The surface that this nanobody covers is mostly helical, with exposed leucine, alanine and phenylalanine side chains set among polar and acidic ones, and short stretches of loop adjoining. It belongs to an IDEAL domain-containing protein from Bacillaceae. All structures and binding outcomes described here are computed, not measured.

Target sequence: MMINLYAQWCVNHEIDAVKLYKQAYPSQQDNELLVSIIDDTEKNSLQVNTDTLLQVLQLFGNDDLAFEVSQAALKQK

Starting nanobody: QVQLVEYGGGSVQAGGYLRLSCVASGSISSFDVMGWYRQAPGKERELVASITSSGLTRYADSVKGRFTISRDNAKNTVYLQMNSLKPEDTAVYYCAAAEEGDPLDYYWGQGTQVTVSS

Predicted starting complex, target first:
């Protein structure tokens, strides 16, 4: 499932998945499924390549989230 | 340690064209994603375009249809073709790259100035 892969990537890279999701879809209500998946996600229990995540997001038509992932992946702290 | 250096900035009239290059001191095949940010005076840096190791591209809404990102792994170079330039494209343009790591390893160039006159 795409959202599980997205959550794993965020947890692995210490990125706030809920905040990033809200940036991509600001008019949507809180995503309770995403919150529950994050709660069940252990850091690095699965390695998620950024390119692979972006390909999956594009496959499922999640272009706005893919843009936010790309931005987060390149943003210098 | 990989270094990124931007080339191709300059001054151009509105409607004009520029091509930016980002040359890496090492292989770019190890970068999961590379891209271009820009920072206009008084504004935060924003992602302009990105390209992944498999060639998947993404663009900010403000540049779609006008800018094209591409890469040449043999030359360790990423390009940004900027067409139909507007005064609001005036900014310092930074090349950035991320390598797989825990967390991701980030690399940034020093930036190149692009100035678009009306």
């Amino acid at each position: 499932m795409m959202i599980n892969l997205y959550a794993q990537w965020c947890v692995n890279h210490e990125i706030d998945a809920v905040k990033l999701y809200k940036q991509a879809y600001p008019s949507q209500q809180d995503n309770e499924l995403l919150v529950s998946i994050i709660d069940d996600t252990e850091k690095n229990s699965l390695q998620v390549n950024t390119d692979t995540l972006l390909q999956v997001l594009q496959l499922f038509g999640n272009d706005d989230l893919a843009f936010e992932v790309s931005q987060a992946a390149l943003k210098q702290k | 340690q990989v270094q990124l250096v931007e080339y191709g900035g300059g001054s151009v009239q509105a409607g004009g064209y520029l091509r930016l290059s980002c040359v890496a001191s090492g292989s770019i095949s190890s970068f999961d994603v590379m891209g271009w940010y820009r920072q206009a005076p008084g504004k935060e840096r924003e992602l302009v375009a990105s390209i992944t190791s498999s060639g998947l591209t993404r663009y900010a809404d403000s540049v779609k249809g006008r800018f094209t990102i591409s890469r040449d792994n043999a030359k360790n170079t990423v390009y940004l073709q900027m067409n139909s330039l507007k005064p609001e494209d005036t900014a310092v343009y930074y090349c950035a790259a991320a390598e797989e790591g825990d967390p991701l390893d980030y690399y940034w160039g020093q930036g190149t100035q692009v100035t678009v006159s009306s």

At the outset, the binder's CDR2 meets the target from D51 to A66, while its framework residues Y37 and L47 lie along the helix bearing target F67, S70, Q71 and L74. CDR1 reaches target N49 and T50, and CDR3 covers target H13 and A73 to K75.

Each variant is made from, and compared with, the best design so far, called the baseline.

## Variant 1: T52S

T52S in CDR2 leaves the calculation indifferent. Threonine both hydrogen-bonds to target D51 and rests against it; serine, a methyl group smaller, keeps only the bond. The methyl appears to add little here, and the baseline retains threonine.

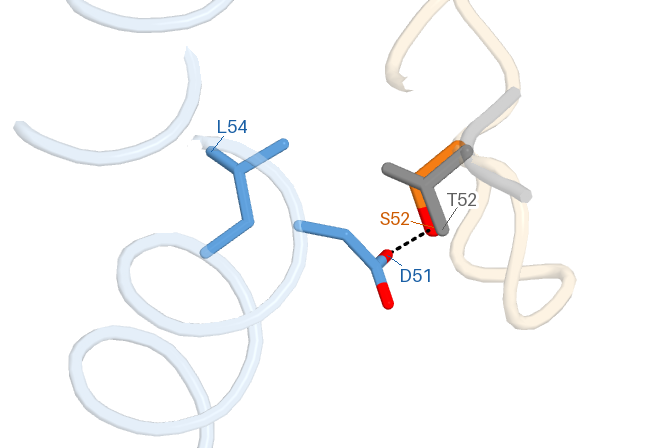
T52S beside target D51 and L54, with the old side chain gray, the new one orange and target residues blue. Throughout, dashed lines are the polar contacts of just the one model drawn; the discussion ignores those that don't recur across predictions.

## Variant 2: G35M, A97V, L104D

G35M in CDR1, with A97V and L104D in CDR3, is disfavored by the calculation. In the baseline, binder G35 and A97 only graze target L74, while binder L104 lies against target H13 and A73. The variant cannot be placed reliably, so its contacts are unknown. Added bulk or a charge at a packing site could be responsible, and all three edits are dropped.

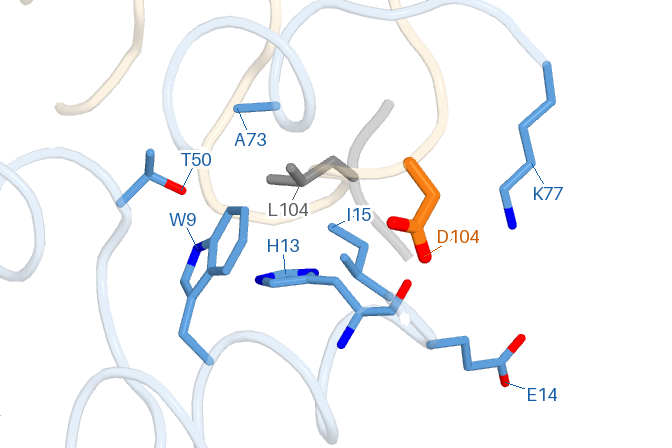
L104D, overlaid on the baseline pose, with target residues including W9, H13 and A73.

## Variant 3: R58K

R58K in CDR2 is neither favored nor disfavored, and arginine stays. Lysine reproduces the hydrogen bond to target Q58 and the salt bridge with target D63, giving up only contact with target A66. The two flexible cations seem interchangeable here.

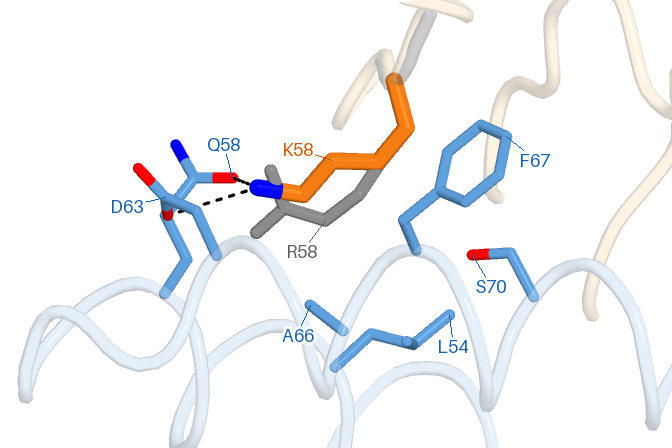
R58K with target residues including Q58, D63 and A66.

## Variant 4: L56I

With L56I in CDR2, the prediction is essentially unchanged. Leucine spans target L54, Q55 and Q58, whereas isoleucine, branched nearer the backbone, reaches only Q55. The backbone of binder S54 also loses its hydrogen bond to target D51. These contacts appear dispensable, though leucine is kept.

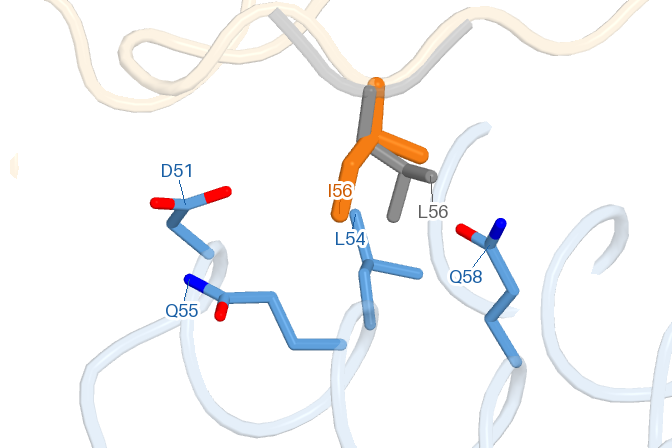
L56I beside target D51, L54, Q55 and Q58.

## Variant 5: S54Y

S54Y in CDR2 is disfavored by the calculation, so serine remains. Serine hydrogen-bonds to target D51 through both backbone and side chain, and also to target Q55. No dependable pose emerges with tyrosine, whose ring may be too large where the loop approaches the helix so closely.

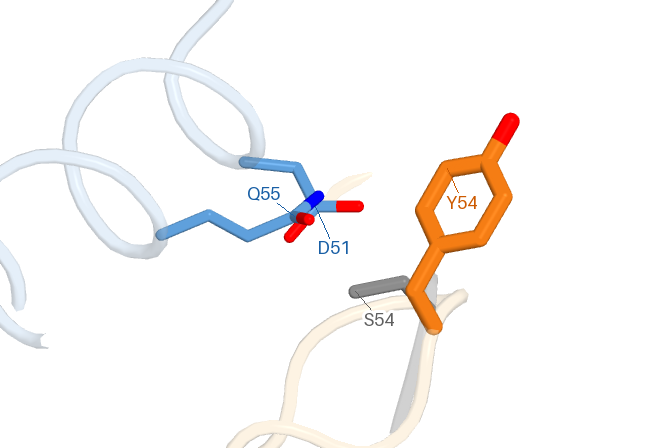
S54Y, overlaid on the baseline pose, beside target D51 and Q55.

## Variant 6: Y106Q

Y106Q in CDR3 is strongly favored by the calculation and becomes the baseline. Tyrosine lies across target A73, L74 and K75 without hydrogen-bonding to them. Glutamine still touches A73 and bonds to the backbone of both A73 and K75. The target helix ends here, and helix ends expose backbone groups that lack partners, which plausibly suits a slender amide. Binder L104 also gains contact with target W9 and a backbone hydrogen bond to target H13.

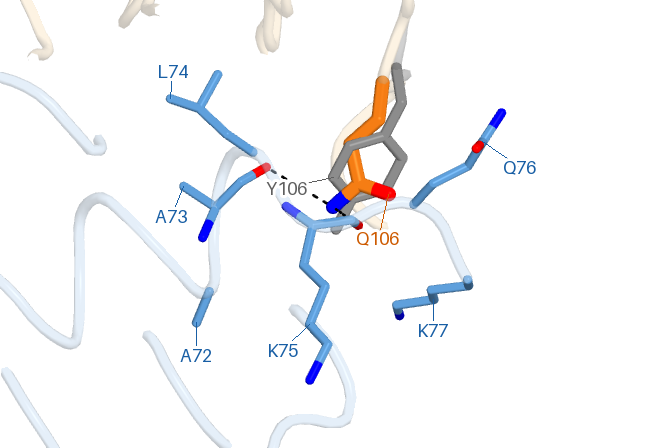
Y106Q beside the target segment from A72 to K77.

## Variant 7: E100D

E100D in CDR3 makes no appreciable difference and is set aside. Glutamate hydrogen-bonds to target N49. The shorter aspartate keeps that bond, nestles against N49, and adds bonds to the side chain and backbone of target T50. The contacts do not explain why this richer network brings no predicted gain.

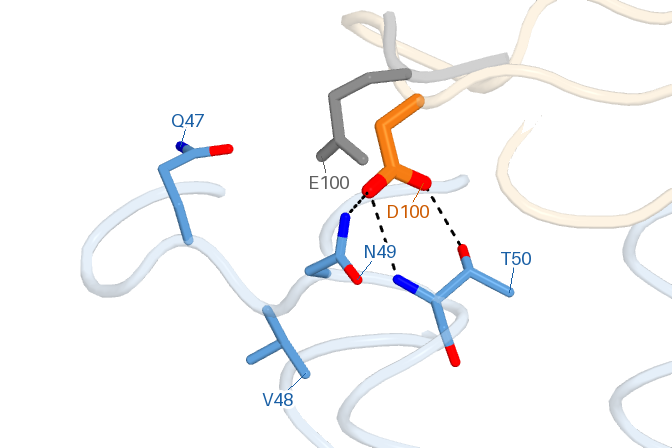
E100D beside target Q47, V48, N49 and T50.

## Variant 8: R58F

R58F in CDR2 is an edit the calculation favors, and it is carried forward. Arginine's salt bridge with target D63 and hydrogen bond to target Q58 give way to a ring seated among target L54, Q58, A66 and F67. Covering this largely nonpolar patch is probably worth more than a charge pair that must compete with water.

Other contacts adjust too. Binder S50 gains a hydrogen bond to target S70, and binder T52 shifts its packing from target D51 to L54. Binder Q106 picks up contact with target L74 but loses its bond to the target K75 backbone.

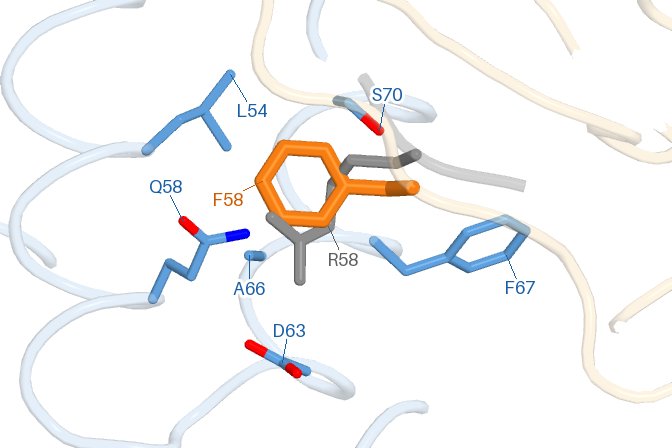
R58F among target L54, Q58, D63, A66, F67 and S70.

## Variant 9: S53G

S53G in CDR2 comes out level with the baseline and is not adopted. Serine's hydrogen bond to target D51 is replaced by one from the glycine backbone, which may compensate for the missing hydroxyl. Meanwhile binder Q106 regains its bond to the target K75 backbone, and binder F58 loses touch with target L54.

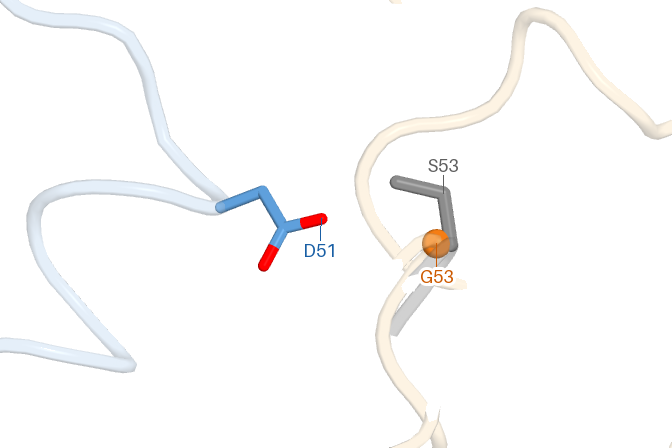
S53G beside target D51.

## Variant 10: S54N, E100D, D102G

Together, S54N in CDR2 and E100D and D102G in CDR3 are favored, and all three enter the baseline. Binder N54 leans on target Q55 in place of serine's bonds to target D51. Binder D100 keeps the bonds that glutamate now makes to the side chain and backbone of target T50, and adds packing there. Binder G102 gives up a bond to target N44 and only brushes target H13 and Q47.

Binder D32 now meets target D51 and bonds to its backbone despite their like charges, while hydrogen bonds from binder T52 to target D51 and binder L104 to target H13 disappear. No single edit can be credited for the result; E100D alone is neutral on an earlier baseline.

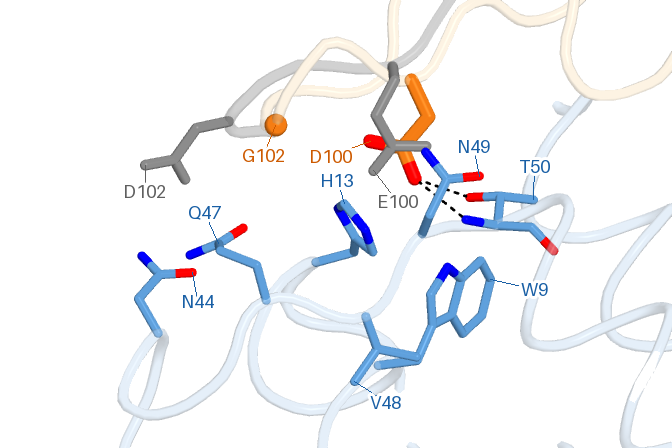
E100D and D102G with target residues including H13, N44, Q47 and T50.

## Variant 11: N54G

For N54G in CDR2, the calculation shows no preference, and asparagine stays. Its contact with target Q55 is lost in the variant, and glycine scarcely reaches target D51. Taken with S54Y, this suggests that avoiding bulk at this position matters more than any particular contact.

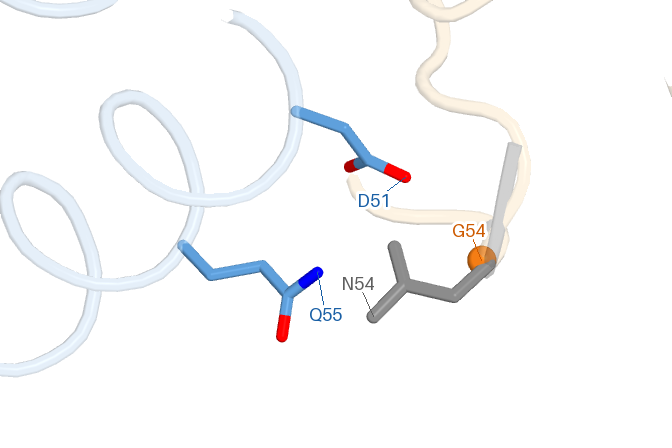
N54G beside target D51 and Q55.

## Variant 12: Q106Y

Q106Y, which restores the starting CDR3 residue, is disfavored and discarded. Tyrosine covers target A73, L74 and K75 but lacks glutamine's hydrogen bond to the A73 backbone. Binder A98 also parts from target L74, and binder D32 loses its packing against target T50 and its bond to the target D51 backbone. The preference for glutamine thus holds in two backgrounds.

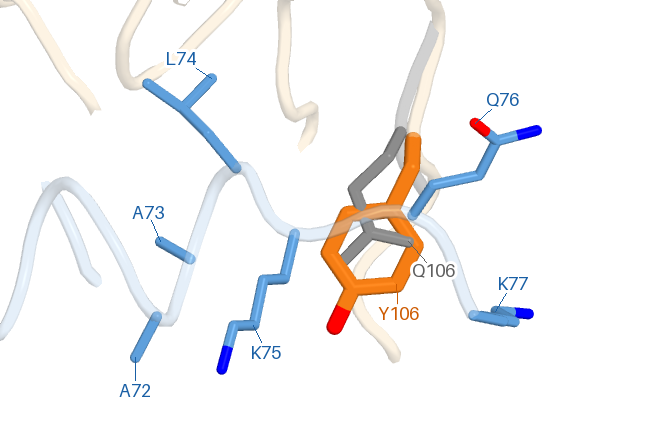
Q106Y beside the target segment from A72 to K77.

## Variant 13: F58K

F58K in CDR2 gives a variant that the calculation strongly disfavors. Phenylalanine contacts target Q58, D63, A66 and F67; lysine touches only D63 and F67 and forms no salt bridge. Binder V33, S50 and A60 lose their respective contacts with target L54, S70 and F67, although binder A98 gains one with target A73. The ring, which is retained, appears to help seat the surrounding interface.

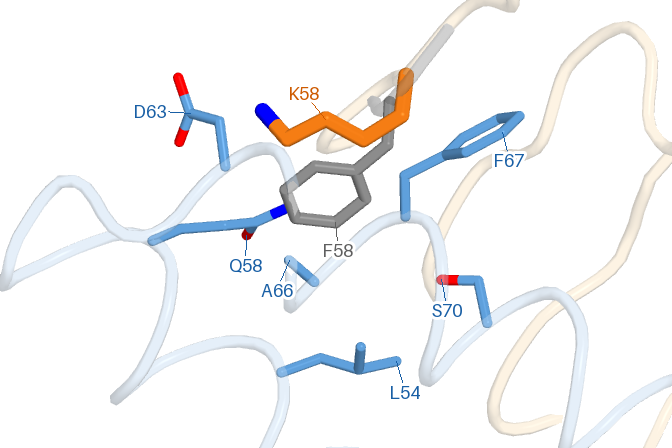
F58K among target L54, Q58, D63, A66, F67 and S70.

## Variant 14: D100S

D100S in CDR3 is disfavored, leaving aspartate in place. Aspartate engages both the side chain and backbone of target T50, whereas serine holds no lasting contact, perhaps for want of reach or charge. Binder D32 gains a bond to the target T50 backbone but loses those to target N49 and D51, and binder A98 leaves target L74.

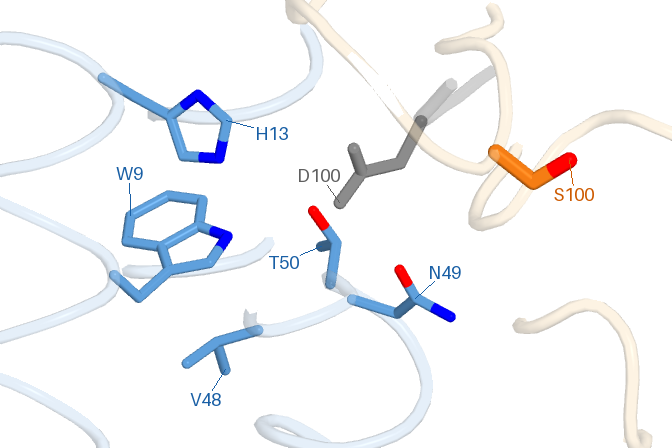
D100S with target W9, H13, V48, N49 and T50.

## Variant 15: L56R, D100E, Q106R

L56R in CDR2, combined with D100E and Q106R in CDR3, is disfavored, and the baseline stands. Binder R56 still lies against target Q55 and Q58, and binder E100 keeps the bonds to target T50 without the packing. Binder R106 extends glutamine's backbone bonding from target A73 to A72 and K75 as well, but brings its positive charge near target K77.

That repulsion may outweigh the added bonds, though the edits are not separated. Binder D32 also trades its bond to target N49 for one to the T50 backbone, and binder A98 loses contact with target L74.

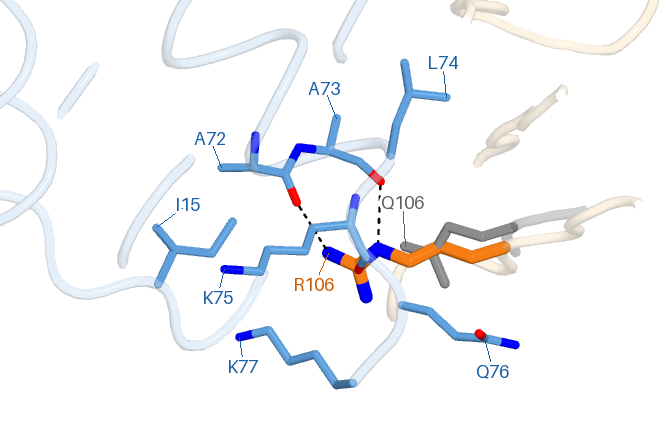
Q106R beside target I15 and the segment from A72 to K77.

## Variant 16: L104V

L104V in CDR3 is disfavored by the calculation, so leucine is kept. Leucine reaches target H13 and A73, while valine finds no stable partner, and binder D32 loses its bonds to target N49 and the D51 backbone. Valine is also nonpolar but is probably too short to span the gap.

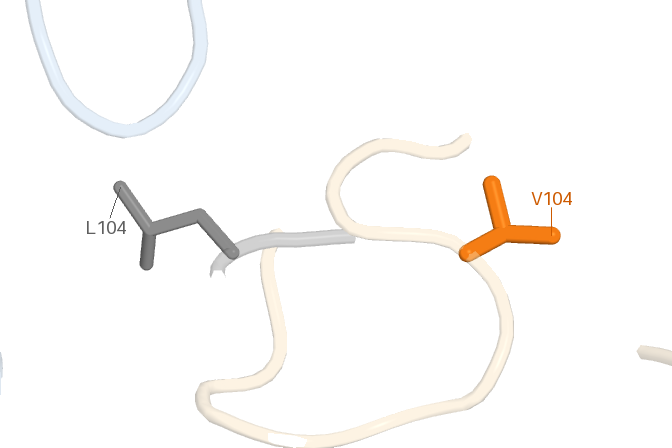
L104V, with the baseline binder overlaid on the variant's pose and no target residue within drawing range.

## Variant 17: D32S, S50W, L56Y

D32S in CDR1, with S50W and L56Y in CDR2, is strongly disfavored and goes no further. In the baseline, binder D32 engages target N49 to D51, binder S50 bonds to target S70, and binder L56 rests on target Q55 and Q58. The variant's placement is too uncertain to assign contacts. Crowding by tryptophan in a serine's space is plausible, but either companion edit could contribute.

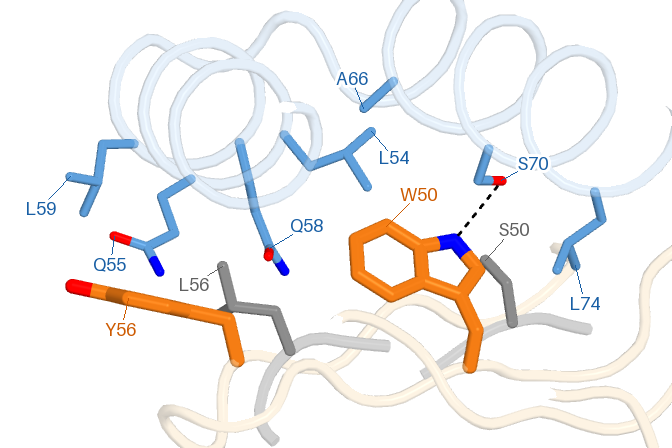
L56Y and S50W with target residues including L54, Q55, Q58 and S70.

## Variant 18: S50G

With S50G in CDR2, the calculation disfavors the variant, and serine remains. Glycine forfeits the hydrogen bond to target S70 and makes no persistent contact of its own. A new bond from the backbone of binder T57 to target Q58, and contact between binder A98 and target A73, do not make up the difference. The small hydroxyl appears useful here, although glycine's flexibility could also matter.

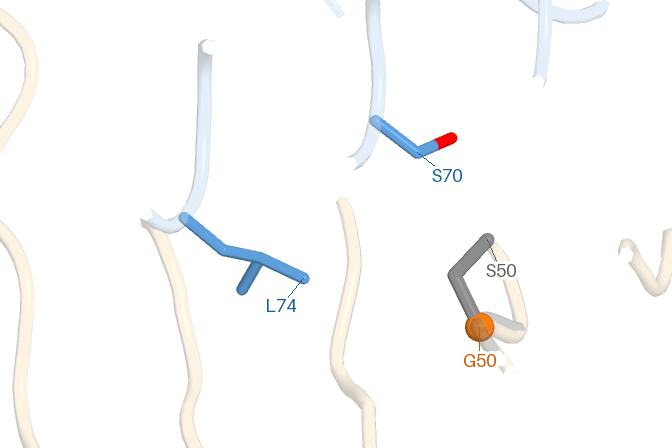
S50G beside target S70 and L74.

## What the target wants

The best design overall is variant 10, which carries S54N, R58F, E100D, D102G and Y106Q relative to the start. The calculation strongly favors it over the starting nanobody and models its interface with confidence.

Final nanobody: QVQLVEYGGGSVQAGGYLRLSCVASGSISSFDVMGWYRQAPGKERELVASITSNGLTFYADSVKGRFTISRDNAKNTVYLQMNSLKPEDTAVYYCAAAEDGGPLDQYWGQGTQVTVSS

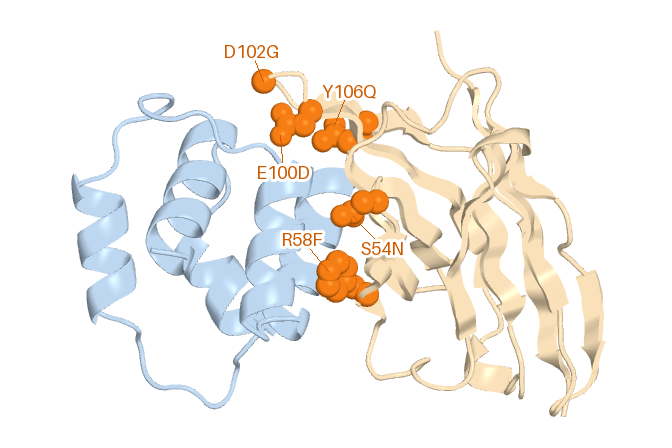
The final complex, with the target pale blue, the binder pale orange and side chains that differ from the start as orange spheres.

The predictions most clearly favor phenylalanine at binder position 58, over the patch around target A66 and F67, and glutamine at binder position 106, where a neutral amide can bond to the backbone at the helix end. Between these sites, binder V33, Y37 and L47 cover the target helix from F67 to L74, though no variant tests them. The predictions also favor a small hydroxyl at binder position 50 facing target S70, a carboxylate at binder position 100 facing target T50, and leucine's reach at binder position 104 toward target H13 and A73.

Binder positions 52, 53, 54 and 56 tolerate the small or conservative replacements tried singly. For predicted binding, the choices to avoid in the binder are tyrosine at 54 or 106, a flexible cation in place of the ring at 58, and shortened side chains that lose touch with the target at 50, 100 or 104. Bulk at binder position 50 and positive charge near target K77 are also suspect, although that evidence comes only from combined edits.